Biochemist: The target is the flagellar secretion chaperone FliS from Gammaproteobacteria: MDSYTGVTDASPHQLVQMLLEGALKKIAIVKGLMLRKEIAKKGEVMGQALAIIAGLRSSLDFSAGGDLAVNLDNIYEYVERRLLKANLENNVELLDESTRLINEIKAGWEAIPEESRSRPSEDISVAS

The starting nanobody, numbered sequentially along its chain, is: QVQLVESGGSLVQPGGSLRLSCAASGRTFSLYPMGWFRQAPGKEREFVAAIEFIGDSTNYADSAKGRFTLSRDNTKNTVYLQMNSLKPDDTAVYYCAAGSYKRGPTSPEAYSYWGQGTQVTVSS

Predicted complex (target, then binder):
Amino acid sequence: MDSYTGVTDASPHQLVQMLLEGALKKIAIVKGLMLRKEIAKKGEVMGQALAIIAGLRSSLDFSAGGDLAVNLDNIYEYVERRLLKANLENNVELLDESTRLINEIKAGWEAIPEESRSRPSEDISVAS
Amino acid sequence: QVQLVESGGSLVQPGGSLRLSCAASGRTFSLYPMGWFRQAPGKEREFVAAIEFIGDSTNYADSAKGRFTLSRDNTKNTVYLQMNSLKPDDTAVYYCAAGSYKRGPTSPEAYSYWGQGTQVTVSS
């Protein structure tokens, strides 16, 4: 899927996968900027990472997703708090923690059978 | 969904040790908080320990603190309960459970998926 543009043929599940990967990429960039002390640029890219996480949270379907949706929302909320703290304190350990958590979500997301998935990503990908 | 299978229950002497395992099916294992409960004959199911995905959060019943250690190995989809300094009062069927963050971890109602149980007996 990474070999395609993704936008034209991406399923709702694939769109969430791309957002998770995008968040990981932005966090990695923030880590590098933080270590190089490029503070203004670090703040800009951190804002982009936080926007991706907020989008993931807003796309959750609690009526269809049950325990999984509740669990994901709690994990995303924690990640948001840790990223905000990392940004204020320039603390790379909190970035590493956030990366580990997002990777766990990504692994669990990849394991969900297509027929069992909720539609939070379809709302993102479909113009109404 | 999540299917849970407990193992490791056996007969041990007071003061002994035992490690319980809970193997989970499904690749979403890491997205669920996990708990251990126990039930002695004629008693209600009671909370023993829970481990959450987020942060360092483990919770232990007062009866388990200092003696039991809960750990999680996501690469094996397994939760372990190391039980040390076992007492006759610890005799019970031990159940592994998986739930959601929406309710507190000590309530059985917080958990949607349950294993079959494994018997632990502590006696001379």

Structural biologist: Every structure and binding effect here is a computed estimate, presumably sensible but never measured.

Biochemist: What does S100Q do in the nanobody's CDR3?

Structural biologist: It is predicted to weaken binding sharply. Ser100 rests against the target's Asp67, whereas the glutamine variant has no reliable placement on FliS. The longer side chain may not fit there.

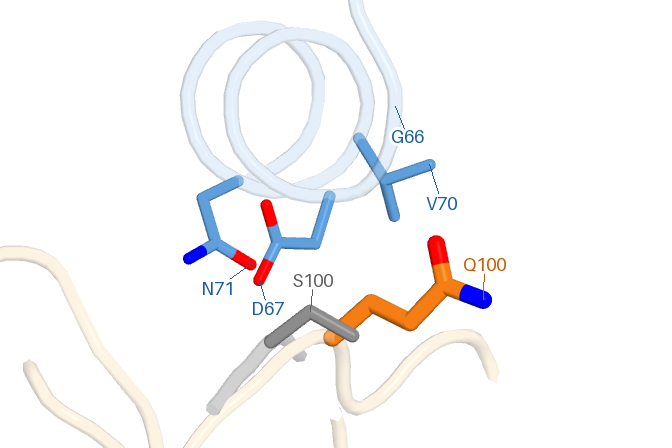
S100Q near the target's Asp67, Val70 and Asn71, with the old side chain gray, the new one orange and target residues blue. Dashes in these pictures mark polar contacts in a single prediction; only those that persist from model to model count as bonds in the text.

Biochemist: And L31I, in CDR1?

Structural biologist: Expect a much weaker binder. Leu31 nestles against the target's Leu68, Leu72 and Ile105, and its backbone hydrogen-bonds to Asn71. With isoleucine, no convincing complex emerges. Both are hydrophobic, so branching next to the backbone is the likely problem.

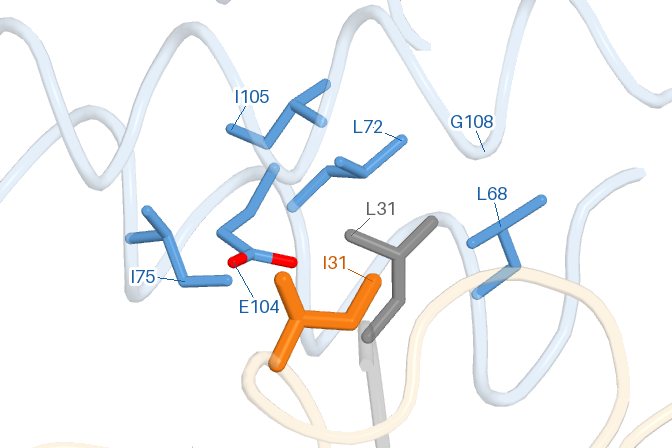
L31I among the target's Leu68, Leu72, Ile75 and Ile105.

Biochemist: How does S100D fare?

Structural biologist: Predicted binding drops steeply, and serine's contact with the target's Asp67 gives way to an uncertain pose. Two neighboring carboxylates could repel, though neutral glutamine also does badly.

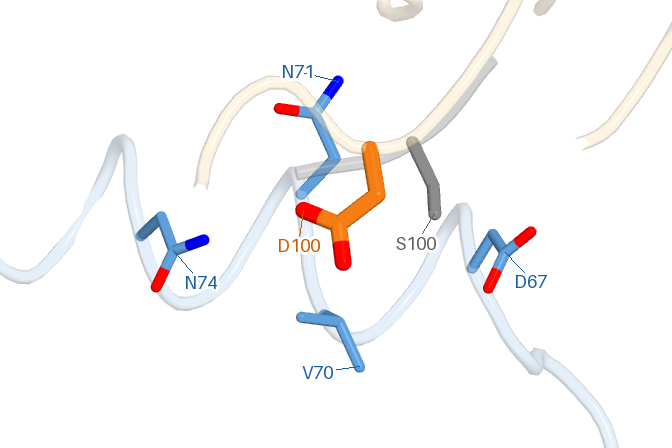
S100D beside the target's Asp67, Val70, Asn71 and Asn74.

Biochemist: What about G99S, next door?

Structural biologist: That variant is expected to bind far more weakly. Gly99 makes a backbone hydrogen bond to the target's Asn71, and with serine the binding position becomes unclear. A side chain may crowd this close approach.

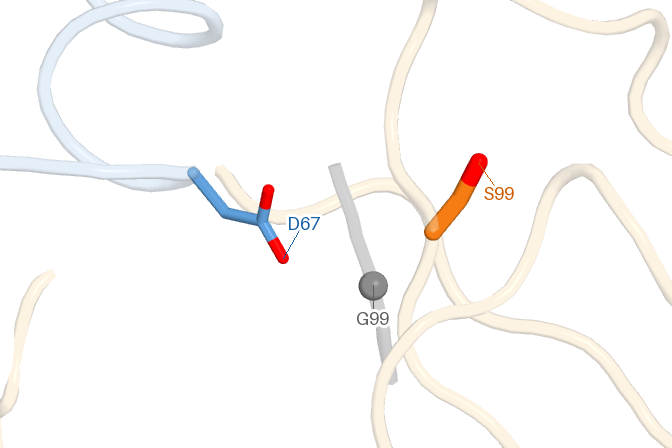
G99S near the target's Asp67.

Biochemist: And removing a side chain, with S100G?

Structural biologist: It is predicted to weaken binding greatly. Nothing dependable replaces serine's packing against the target's Asp67. Since smaller, longer and charged replacements all suffer, serine's particular size and hydroxyl probably suit this spot.

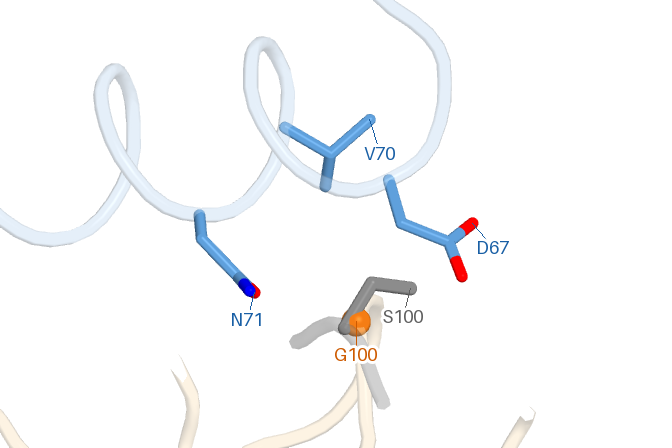
S100G by the target's Asp67, Val70 and Asn71.

Biochemist: What happens with F53W in CDR2?

Structural biologist: It is expected to be a weaker binder. Phe53 lies against the target's Ile75, Leu101 and Glu104, but the tryptophan variant cannot be placed with confidence. The larger ring may be too bulky.

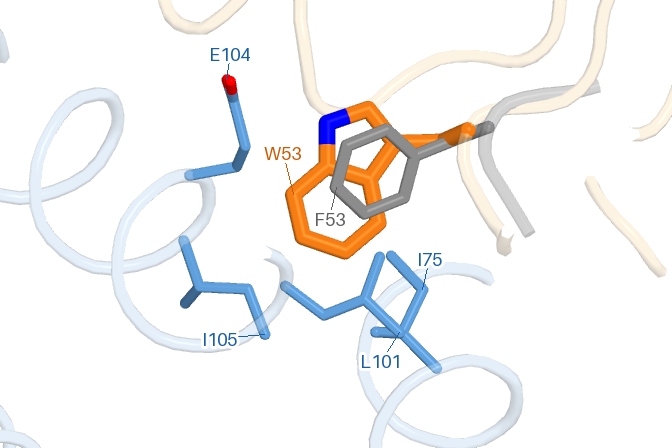
F53W with the target's Ile75, Leu101, Glu104 and Ile105.

Biochemist: How about G99T?

Structural biologist: The prediction is much weaker binding. As with serine, glycine's backbone bond to the target's Asn71 gives way to an unresolved pose. The loop seems to need glycine's small size or backbone freedom.

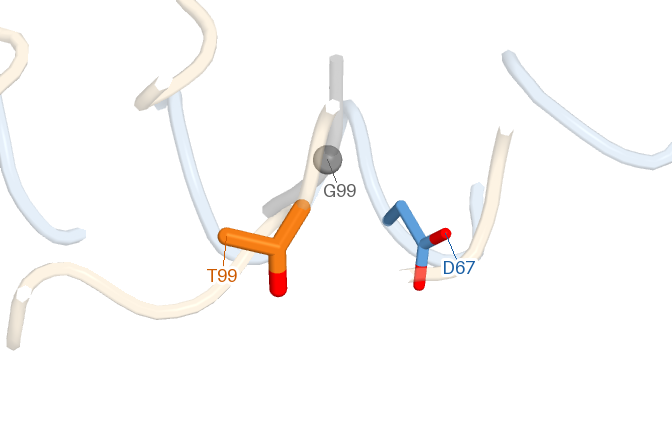
G99T near the target's Asp67.

Biochemist: What does S57T do in CDR2?

Structural biologist: It is predicted to strengthen binding, so it enters the working design. Neither serine nor threonine touches the target consistently, so contacts don't explain the gain. Threonine might steady the loop.

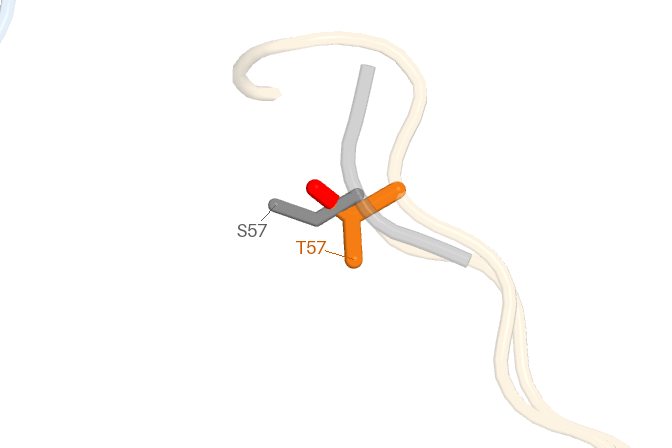
S57T, with no target residue close enough to draw.

Biochemist: On that background, what about Y101N in CDR3?

Structural biologist: A weaker binder is expected, and the mutation is dropped. The nanobody's Tyr101 packs against the target's Asn71 and Asn74, with a backbone hydrogen bond to Asn71. Asparagine keeps no lasting contact, perhaps because it lacks the ring's broad surface.

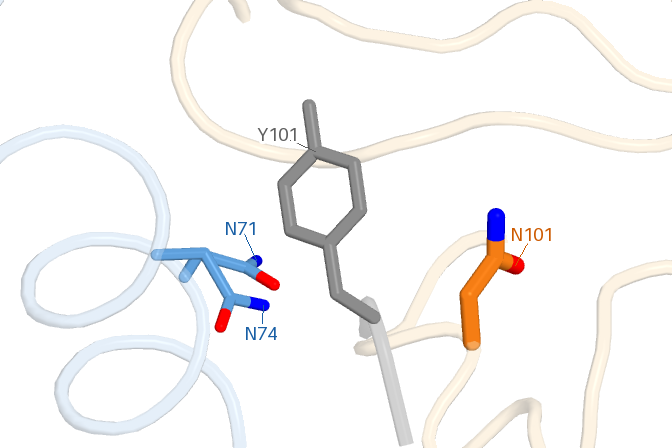
Y101N beside the target's Asn71 and Asn74.

Biochemist: And Y101F?

Structural biologist: Predicted binding falls a long way, with no trustworthy pose to replace tyrosine's hold on the target's Asn71 and Asn74. A ring alone seems insufficient. The hydroxyl may matter, but tyrosine's hydrogen bond comes from its backbone, so the contacts leave this loss unexplained.

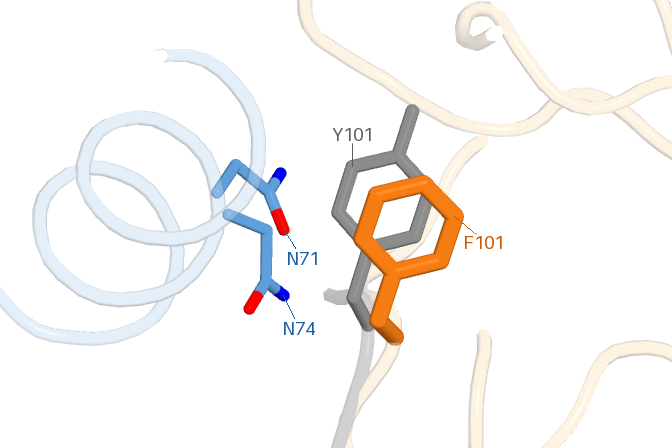
Y101F next to the target's Asn71 and Asn74.

Biochemist: What comes of Y32G in CDR1?

Structural biologist: It is expected to be a far weaker binder. Tyr32 only grazes the target's Asp67, Leu68 and Asn71, yet the glycine variant finds no clear docking position. The ring may support the nanobody's own loops.

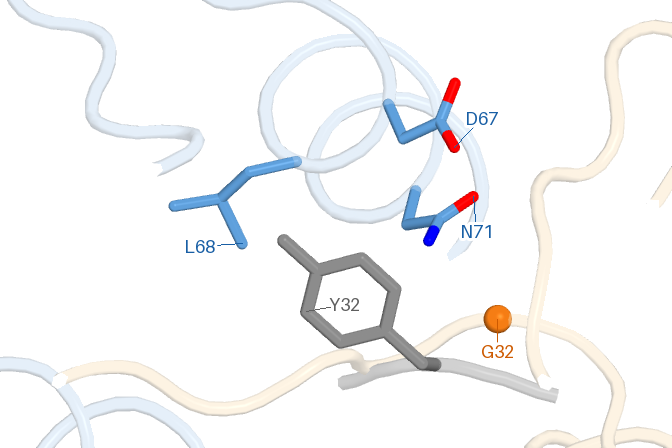
Y32G near the target's Asp67, Leu68 and Asn71.

Biochemist: And Y32P?

Structural biologist: That too is predicted to weaken binding severely. Tyrosine's light touch on the same target residues is replaced by a doubtful pose. Flexible glycine and rigid proline both do poorly, suggesting that the tyrosine side chain itself matters.

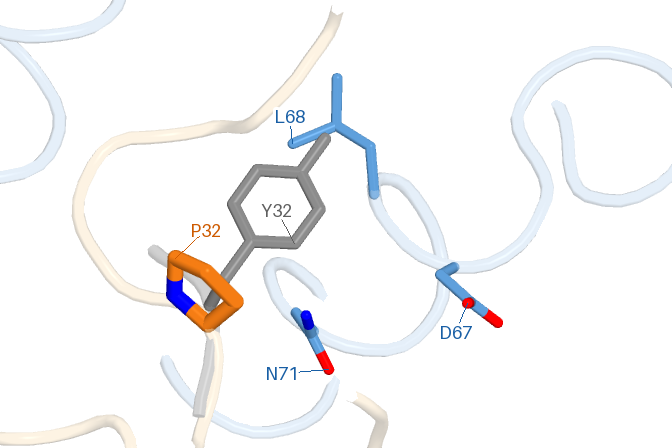
Y32P by the target's Asp67, Leu68 and Asn71.

Biochemist: What about I54P in CDR2?

Structural biologist: Binding is predicted to weaken, so isoleucine stays. Ile54 packs against the target's Asn74, Ile75 and Tyr78. Proline keeps Ile75 and Tyr78 but trades Asn74 for Leu101. Its compact ring may fill this largely hydrophobic patch less well.

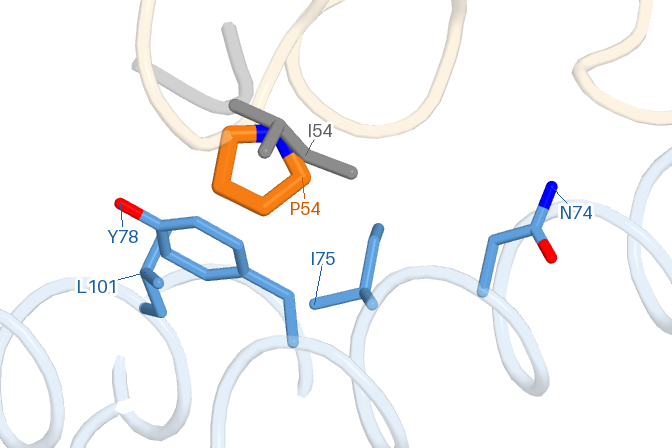
I54P among the target's Asn74, Ile75, Tyr78 and Leu101.

Biochemist: And G55P, one position along?

Structural biologist: This is expected to be a stronger binder, and it joins S57T in the working design. Glycine merely brushes the target's Tyr78, while proline packs against it. The nanobody's Ile54 also gains the target's Leu101, although Lys102 in CDR3 loses the target's Val70. Proline plausibly offers the aromatic ring a nonpolar face while stiffening the loop.

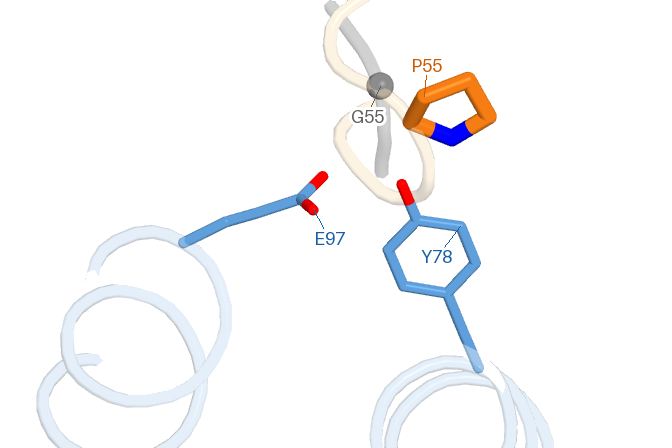
G55P with the target's Tyr78 and Glu97.

Biochemist: How does F53S fare from there?

Structural biologist: It is predicted to strengthen binding and is carried forward. In the working design, Phe53 now only skims the target's Leu101, as does serine, while the nanobody's Leu31 gains packing against the target's Glu104. Shedding an underused ring may let CDR1 settle, which fits the earlier loss with bulkier tryptophan.

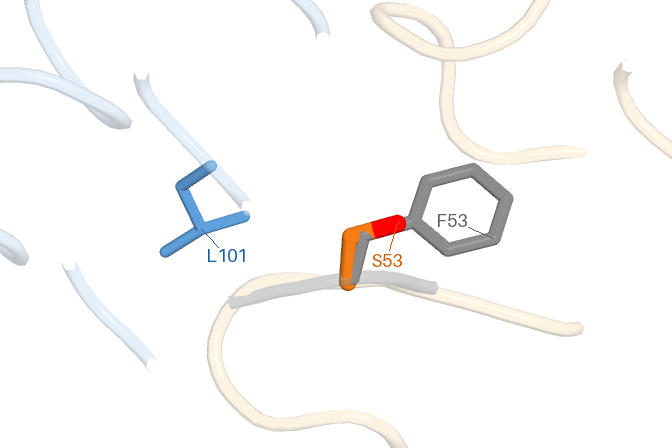
F53S near the target's Leu101.

Biochemist: What does S30F do in CDR1?

Structural biologist: A much weaker binder is expected, so serine remains. Ser30 sits against the target's Glu104, and phenylalanine reaches Ile105 as well. However, the nanobody's Thr28 loses the target's Gly108, and Leu31 loses Glu104 and Ile105. Leu31 picks up the target's Leu72 and Lys102 regains Val70, apparently without compensating. The ring seems to displace its neighbors.

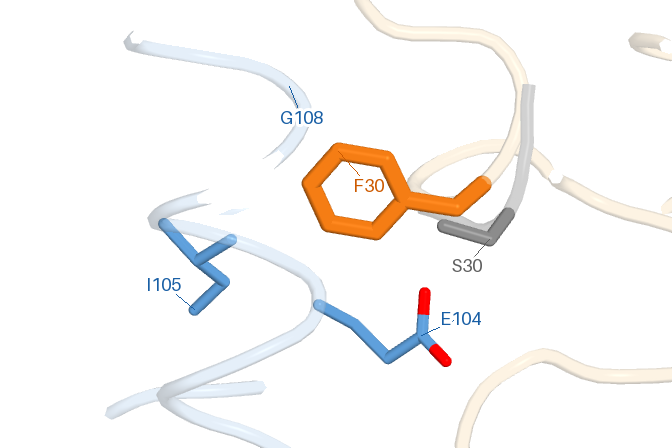
S30F beside the target's Glu104, Ile105 and Gly108.

Biochemist: Which design is best overall?

Structural biologist: The one carrying F53S, G55P and S57T, all in CDR2. It is expected to bind much more strongly than the starting nanobody, with moderate confidence in the modelled interface. Its sequence is: QVQLVESGGSLVQPGGSLRLSCAASGRTFSLYPMGWFRQAPGKEREFVAAIESIPDTTNYADSAKGRFTLSRDNTKNTVYLQMNSLKPDDTAVYYCAAGSYKRGPTSPEAYSYWGQGTQVTVSS

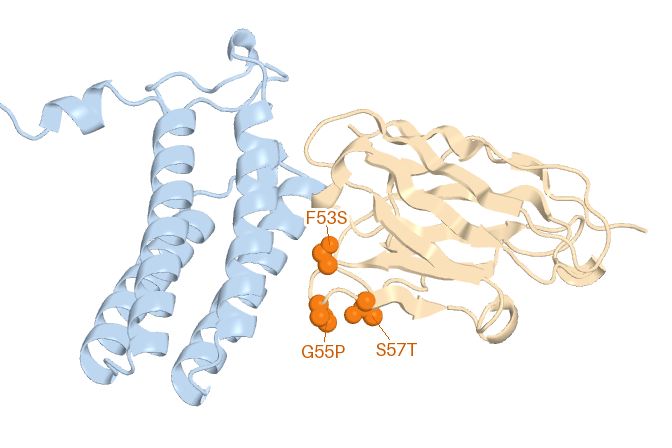
The final complex, with FliS pale blue, the nanobody pale orange and the side chains at mutated positions 53, 55 and 57 as orange spheres.

Biochemist: So what does this target want from a binder?

Structural biologist: The predictions favor hydrophobic side chains fitted to its helices. The binder's Leu31 meets the target's Leu68, Ile75, Glu104 and Ile105, while Ile54 covers Asn74, Ile75, Tyr78 and Leu101, and Pro55 leans on Tyr78. The target's Asn71 anchors backbone hydrogen bonds from Leu31, Gly99 and Tyr101, and its Asp67 meets the binder's Ser100 and Ser112. The binder's Asp56 forms a salt bridge with the target's Arg100, and its Arg27 bonds to the backbone of the target's Ala111, though no variant tests either.

On the binder, the predictions prefer small serines at 30, 53 and 100, glycine at 99, tyrosines at 32 and 101, and threonine at 57. They disfavor bulky rings at 30 and 53, proline at 54, side chains at 99, and even conservative-looking swaps at 31 and 101.